Target, a hemerythrin-like domain-containing protein from Pseudoalteromonas (possibly one domain of it): MSNLITVYFEADHKRLDSLYLAFKHSFKEGNIKQAKAYFIAYKEGIEKHIVWEESVLFPFFEQQTGMLHGPTRVMTMEHQQVYRLNDAILACLEQQESSAAFELELEELLAGHNHKEENILYPMIDNNSNESQKAKLLLDIASLTNKP

Starting binder, a nanobody: DVQLVESGGGLVNPGGSLRLSCAASGRTVSTYSMGWFRQAPGKEREFVVAIYRNGLTFDAVSLEGRFTISRDNAKNTVYLQINSLRPEDTAVYYCASTSGEDDGFLGEESDYAYWGQGTLVTVSS

This is the structural model for those sequences.
Amino acid sequence: MSNLITVYFEADHKRLDSLYLAFKHSFKEGNIKQAKAYFIAYKEGIEKHIVWEESVLFPFFEQQTGMLHGPTRVMTMEHQQVYRLNDAILACLEQQESSAAFELELEELLAGHNHKEENILYPMIDNNSNESQKAKLLLDIASLTNKP
Amino acid sequence: DVQLVESGGGLVNPGGSLRLSCAASGRTVSTYSMGWFRQAPGKEREFVVAIYRNGLTFDAVSLEGRFTISRDNAKNTVYLQINSLRPEDTAVYYCASTSGEDDGFLGEESDYAYWGQGTLVTVSS
Repeated sequence: MSNLITVYFEADHKRLDSLYLAFKHSFKEGNIKQAKAYFIAYKEGIEKHIVWEESVLFPFFEQQTGMLHGPTRVMTMEHQQVYRLNDAILACLEQQESSAAFELELEELLAGHNHKEENILYPMIDNNSNESQKAKLLLDIASLTNKP
Repeated sequence: DVQLVESGGGLVNPGGSLRLSCAASGRTVSTYSMGWFRQAPGKEREFVVAIYRNGLTFDAVSLEGRFTISRDNAKNTVYLQINSLRPEDTAVYYCASTSGEDDGFLGEESDYAYWGQGTLVTVSS
């Protein structure tokens, strides 16, 4: 499976997109309690996804290629904005204030962010790893998911 | 001053091959990341292929691996090899270089500070 990393992480992006869309739908219908629950599930999911990338995937790429100031650095900087926007949206939801401007900013950021990962970075990782290394990466990520 | 000069464009038959050159001055091609873009008539300029300082390359997935970047450090020149040419490959091809030593993603125009004048490739229909 020469594209195993891309397929795995794209699938997680799709799962997170579905949670975010469920948040938007519930909010539009006026179900604010359910909307908050979906947003929290999205936030916890994407922040764990970021931990997988920064703890396992990006260090592997940097070690394999020697690129410390390349695509993984750009993604890590964008992750800081994701954390900031997630916190701001949740705060607005909890205070019953409009989060629409933060939501627009997050949606634009994630669209560009996910495009760069799916079409550039994840394929570069697949192209610079053998099948044994890909399997180990996924096992290491599963280990993070199972830790208390 | 950094200058990038493309050459090698021209009229080619479908199914043919062509190699474009990008001669650099004012910087060393091995120490900065380089890319190729193209702009077909009436369309926005699009990414084709890039090479990082460490020699890693990547290409636009839609181009099906027909485009290969390479460099010759002794000639301070970057090349674009285009194979299996199609009429839709007709475009002005541009060479570009990053502004500093940071590599970025290289797949977007904003990653590049220095641009050549372009060379026209025409594939007969």

Residues were numbered sequentially along each chain as shown, not by an antibody scheme. The structures and outcomes below were all computed, not measured, and the predicted effects on binding may be mistaken.

The site on the target combined helical residues, among them T65, P71, V74, M75, K116, I120, L121 and M124, with a loop that included M67 and H69. Much of it was hydrophobic, with charged or polar groups at its edges. In the starting model the nanobody met it with two loops. From CDR2, Y52 lay against M67, P71 and M124, while N54, L56 and F58 covered neighboring ground from T65 to I120. From CDR3, F105 sat among P71, V74, M75, K116, I120 and L121, and D103 paired with H69, backbone to backbone. Each variant below was compared with the best design so far, called the template, which at first was the starting design.

## Variant 1: D102R

This change replaced an acidic CDR3 residue with a basic one. In the template, D102 made only slight contact with the target's H69. With D102R, binding was predicted to come out weaker than for the template, which was kept. The model did not place R102 with confidence. The target's R73 is close by, so a likely reason is that a second positive charge was unwelcome there.

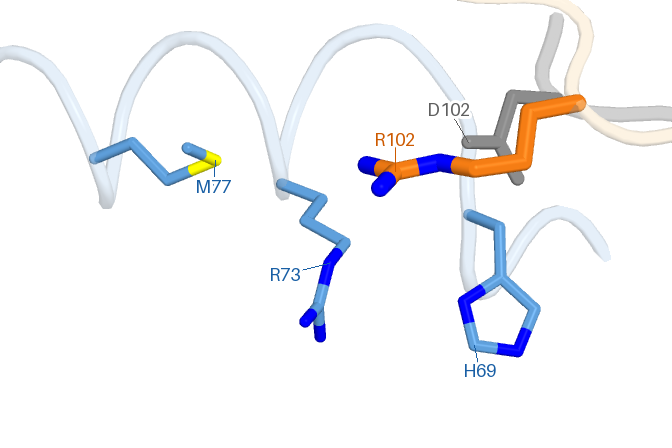
Close-up of D102R, with the old side chain gray, the new one orange and the target's H69, R73 and M77 blue. Only one of the repeated predictions is pictured each time, with dashes for its possible hydrogen bonds; the discussion ignores those that don't recur across predictions.

## Variant 2: D102Q

Here the same aspartate, with its slight contact to the target's H69, became a neutral glutamine. Upon D102Q, the complex with the target was predicted to form about as readily as before, and the template stayed unchanged. Q102 held no lasting contact with the target. Losing the negative charge apparently cost little while D102 was doing so little itself.

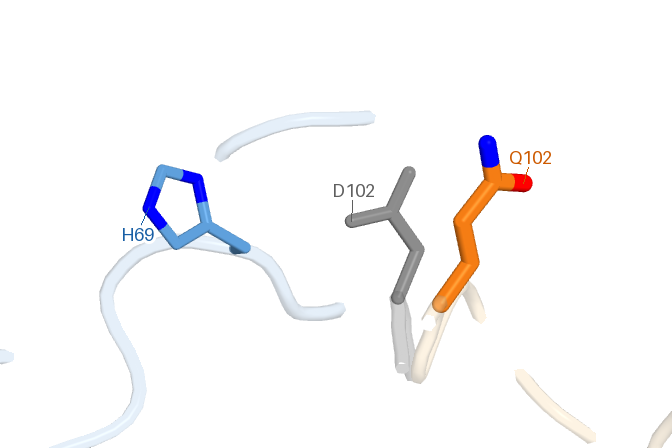
Close-up of D102Q beside the target's H69.

## Variant 3: L56Y + F105M

Two hydrophobic positions changed together. L56, in CDR2, had rested on the target's T65 and M124; F105, in CDR3, had touched P71, V74, M75, K116, I120 and L121. It seems from the prediction that the L56Y + F105M variant bound the target less strongly than the template, which was retained. Neither new side chain was positioned reliably. Methionine is hydrophobic but lacks an aromatic ring, which may have mattered at 105, though the pair cannot be separated.

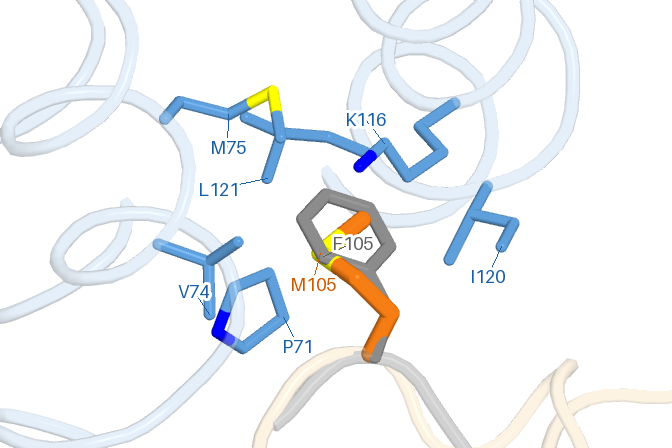
Close-up of F105M among the target's P71, V74, M75, K116, I120 and L121.

## Variant 4: L56N + F58S

Both changes put a polar residue where CDR2 had a hydrophobic one. L56 had touched the target's T65 and M124, and F58 had covered I120 and M124. With L56N + F58S, binding was predicted to be weaker than for the template, which was not replaced. The new contacts could not be modelled with confidence. Small polar side chains probably made poor partners for I120 and M124, but the share of each change is unknown.

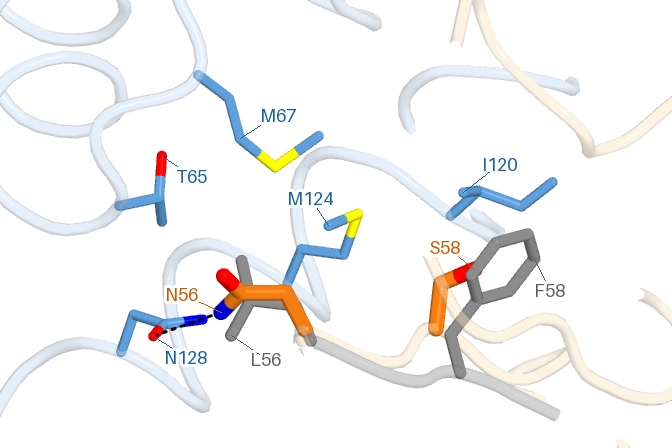
Close-up of L56N and F58S near the target's T65, M67, I120, M124 and N128.

## Variant 5: N54Q + G107T

In CDR2, the side chain of N54 had hydrogen-bonded to the backbone of the target's T65 and touched M67. In CDR3, G107 had only grazed I120. Upon N54Q + G107T, the complex with the target was predicted to form far more readily, and this variant became the template. Q54 now lay against G66 and M67, without the listed hydrogen bond, while T107 still only grazed I120. Elsewhere, the binder's unchanged D102 gained a salt bridge with the target's R73. That pairing of opposite charges may have helped, but the two changes were not separated.

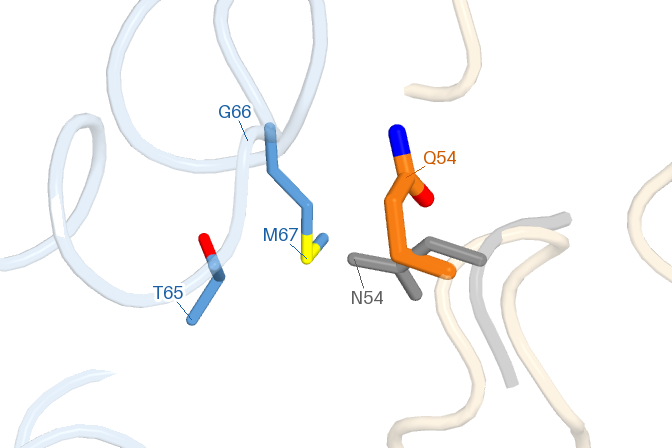
Close-up of N54Q near the target's T65, G66 and M67.

## Variant 6: G104H

G104, in CDR3, had made slight contacts with the target's H69, G70, P71 and V74. The change gave this position a large side chain. It seems from the prediction that the G104H variant bound the target less strongly than the template, which remained in place. H104 was modelled against V74. The likely reason is bulk: glycine had left room where the two surfaces came close.

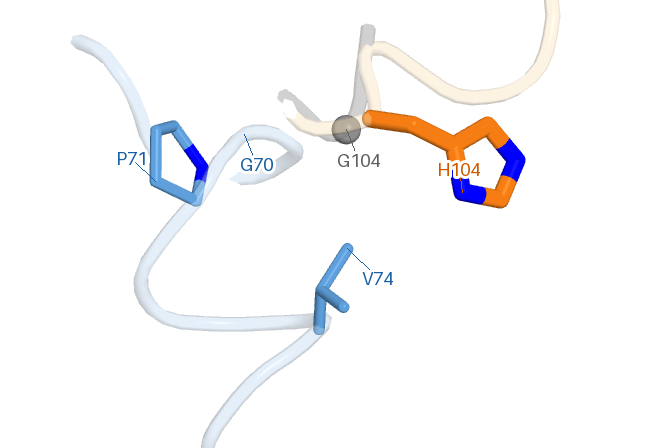
Close-up of G104H near the target's G70, P71 and V74.

## Variant 7: Y52G + D102N + D103E

Three contact positions changed at once. Y52 had rested on the target's M67, P71 and M124, D102 had formed the salt bridge with R73, and D103 had paired with H69 through the backbones. With Y52G + D102N + D103E, binding was predicted to come out much weaker than for the template, which was kept. None of the three was placed dependably. Glycine has no side chain to cover M67, P71 and M124, and asparagine has no charge to offer R73; either loss could have contributed.

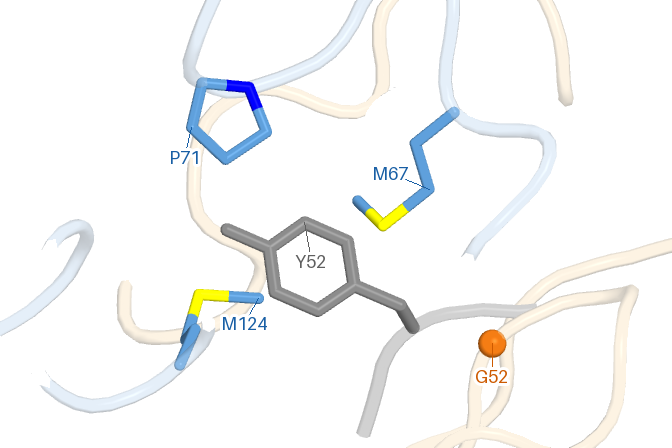
Close-up of Y52G near the target's M67, P71 and M124.

## Variant 8: F105N

This single change put a small polar side chain where F105 had touched the target's P71, V74, M75, K116, I120 and L121. Upon F105N, the complex with the target was predicted to form far less readily, so the template stood. No trustworthy contacts were modelled for N105. Asparagine is smaller and more polar than phenylalanine, and so was probably a poor match for this largely hydrophobic pocket.

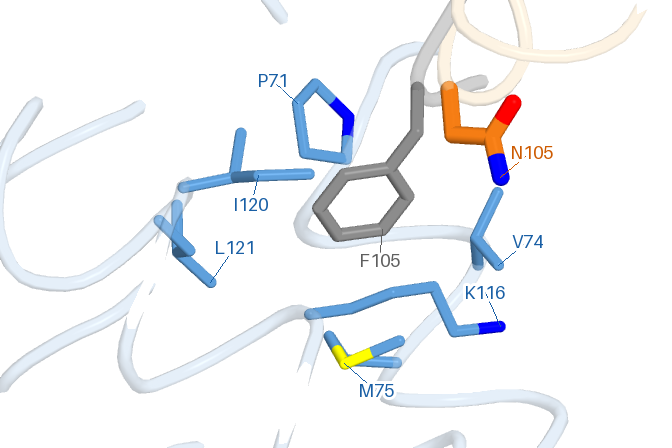
Close-up of F105N, laid onto the earlier design's pose, with the target's P71, V74, M75, K116, I120 and L121.

## Variant 9: L56V

In the template of this stage, L56 touched the target's F61, M67, M124 and N128. The change kept the position hydrophobic but shortened the side chain. It seems from the prediction that the L56V variant bound the target more strongly than the template, and it took over that role. V56 met T65, M67 and M124, giving up F61 and N128. The smaller side chain may simply have fitted better here.

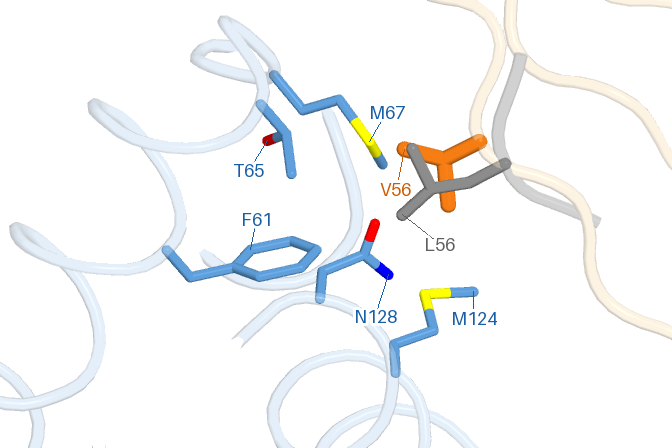
Close-up of L56V near the target's F61, T65, M67, M124 and N128.

## Variant 10: D111E

D111, in CDR3, had no lasting contact with the target. The change lengthened the side chain and kept its negative charge. With D111E, binding was predicted to be about equal to that of the template, which was left as it was. E111 did not make lasting contact either, which fits a conservative change away from the interface.

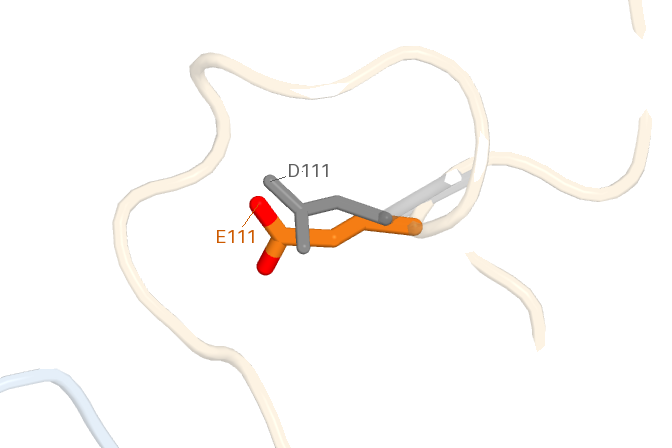
Close-up of D111E, with no target residue near enough to be drawn.

## Variant 11: Y52V + D102G

Y52 had rested on the target's M67, P71 and M124, and D102 had formed the salt bridge with R73. Upon Y52V + D102G, the complex with the target was predicted to form far less readily, and the template was retained. Neither new residue had a reliable position. Valine is smaller than tyrosine and not aromatic, while glycine cannot form the salt bridge; the two losses cannot be weighed separately.

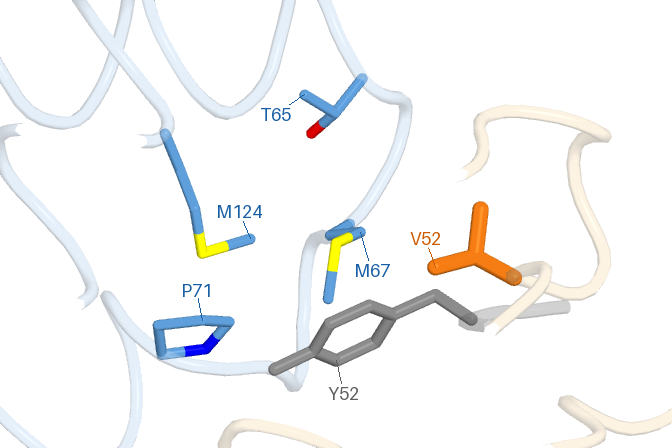
Close-up of Y52V near the target's T65, M67, P71 and M124.

## Variant 12: Q54P + F58R + F105R

Q54 had touched the target's G66 and M67, F58 had covered I120 and M124, and F105 had filled its pocket from P71 to L121. It seems from the prediction that the Q54P + F58R + F105R variant bound the target much less strongly than the template, which was not replaced. The model gave no dependable contacts for the new residues. Two positive charges among hydrophobic residues, and close to the target's K116, are a plausible cause, although Q54P may have contributed.

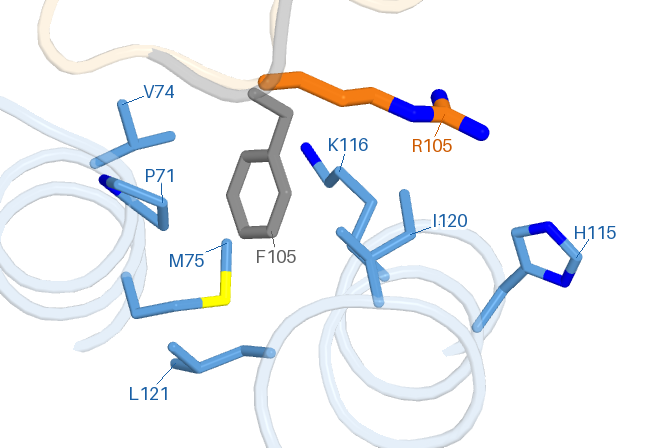
Close-up of F105R, laid onto the earlier design's pose, with the target's P71, V74, M75, H115, K116, I120 and L121.

## Variant 13: V56F + D103T + G104I

V56 had touched the target's T65, M67 and M124. D103 had kept its backbone pairing with H69, and G104 had lightly met H69, G70, P71 and V74. With V56F + D103T + G104I, binding was predicted to come out much weaker than for the template, which was kept. All three new residues were placed without confidence. Added bulk at 56 and 104 may have crowded the interface, but no single change can be blamed.

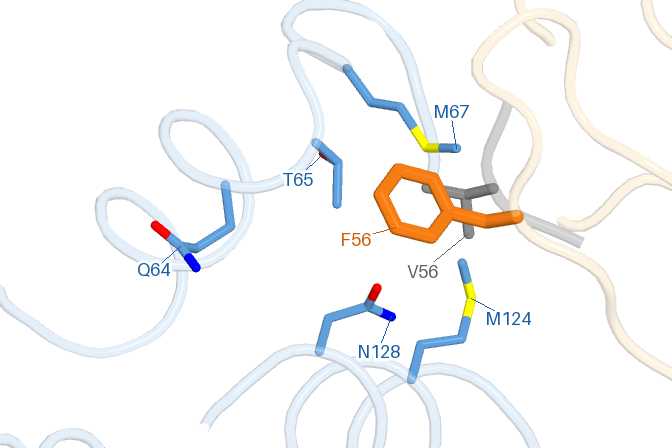
Close-up of V56F near the target's Q64, T65, M67, M124 and N128.

## Variant 14: Q54N

This change restored the starting residue at 54 while leaving the rest of the template alone. Q54 had touched the target's G66 and M67. Upon Q54N, the complex with the target was predicted to form far less readily, and the template stayed. The side chain of N54 again hydrogen-bonded to the backbone of T65, but the contacts with G66 and M67 were gone. The shorter side chain probably lost more than the hydrogen bond returned.

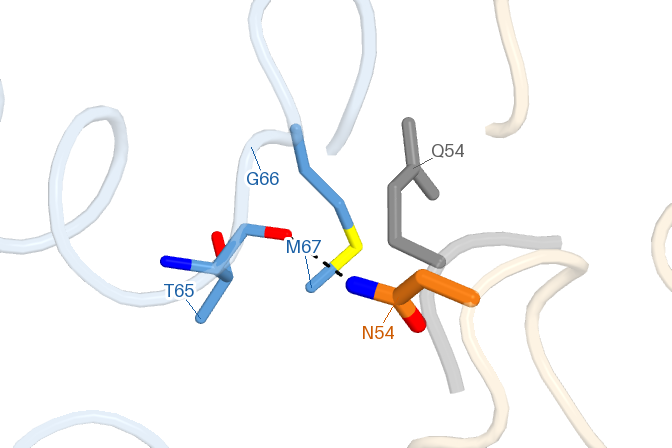
Close-up of Q54N near the target's T65, G66 and M67.

## Variant 15: Y52M + F58Y

Y52 had rested on the target's M67, P71 and M124, and F58 on I120 and M124. One change removed an aromatic ring; the other added a hydroxyl to one. It seems from the prediction that the Y52M + F58Y variant bound the target much less strongly than the template, which was retained. Neither side chain was modelled securely. The lost ring at 52 and the added polarity at 58 are both possible causes.

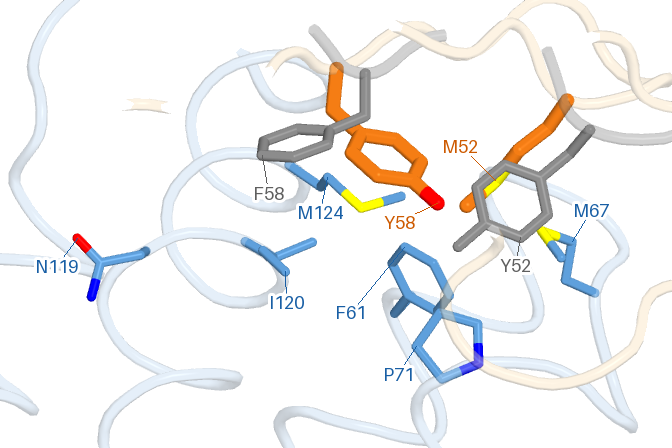
Close-up of Y52M and F58Y near the target's F61, M67, P71, N119, I120 and M124.

## Variant 16: D103F + F105L

D103 had paired with the target's H69 through the backbones, and F105 had occupied its six-residue pocket. With D103F + F105L, binding was predicted to be much weaker than for the template, which was left in place. F103 lay on R73 and M77, while L105 reached only P71, K116 and I120. Leucine, smaller and not aromatic, apparently filled the pocket less fully, though D103F may also have done harm.

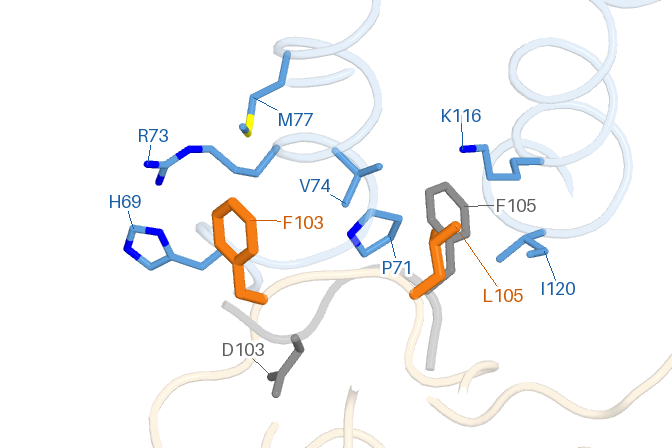
Close-up of D103F and F105L near the target's H69, P71, R73, V74, M77, K116 and I120.

## Variant 17: Y52F + V56L

The first change removed only the hydroxyl of Y52, which had rested on the target's M67, P71 and M124. The second restored leucine at 56, where V56 had touched T65, M67 and M124. Upon Y52F + V56L, the complex with the target was predicted to form less readily, so the template remained. F52 kept all three contacts, and L56 added F61 and N128, but the binder's F58 lost its contact with M124. Leucine's extra size may have disturbed the fit, though the loss of the hydroxyl cannot be excluded.

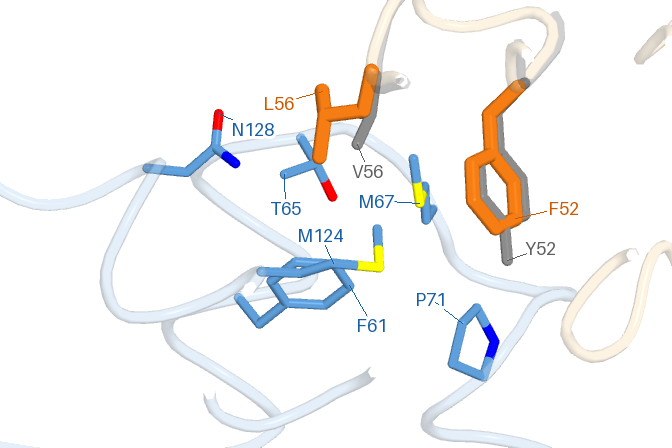
Close-up of Y52F and V56L near the target's F61, T65, M67, P71, M124 and N128.

## Variant 18: T31S + T57I + D111E

T31 in CDR1, T57 in CDR2 and D111 in CDR3 all lacked lasting contact with the target. It seems from the prediction that the T31S + T57I + D111E variant bound the target more strongly than the template, and it was carried forward. The new residues made no lasting contact either. Elsewhere, D102 gained contact with H69, and Q54 lost G66. These small shifts do not explain the gain. D111E alone had made little difference, so T31S, T57I or the combination may matter.

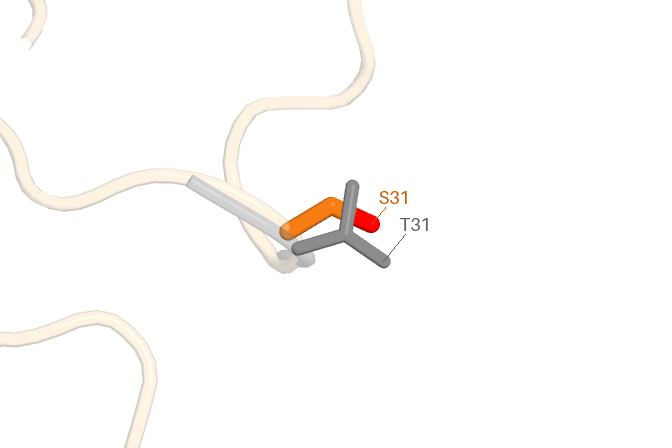
Close-up of T31S, with no target residue near enough to be drawn.

## The final design

This last variant was the best design overall, and its binding was predicted to be far stronger than that of the starting nanobody: DVQLVESGGGLVNPGGSLRLSCAASGRTVSSYSMGWFRQAPGKEREFVVAIYRQGVIFDAVSLEGRFTISRDNAKNTVYLQINSLRPEDTAVYYCASTSGEDDGFLTEESEYAYWGQGTLVTVSS

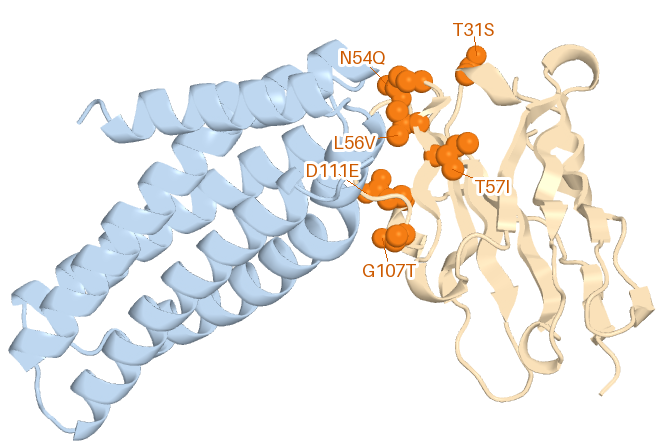
The whole final complex, with the target pale blue, the binder pale orange and the side chains that differ from the start shown as orange spheres.

## What this target wants from a binder

The predictions favored an aromatic, hydrophobic core. At 105, phenylalanine suited the pocket formed by P71, V74, M75, K116, I120 and L121. Asparagine alone was much worse, and methionine, leucine and arginine all appeared in weaker combinations. Tyrosine at 52 and phenylalanine at 58 were also best kept, although their replacements were never modelled alone.

Around that core, size mattered. Glutamine at 54 was clearly favored over asparagine, and valine at 56 over leucine. Glycine suited 104, where histidine was worse.

At 102, aspartate could pair with the target's R73. Arginine was unfavorable there, while glutamine was neutral before that salt bridge appeared. Aspartate at 103 was best left alone, though every change there came with others. The benefits of threonine at 107, serine at 31 and isoleucine at 57 remain unresolved.

The predictions therefore advise against polar or positively charged side chains in the hydrophobic core, added bulk at 104, and positive charge facing R73.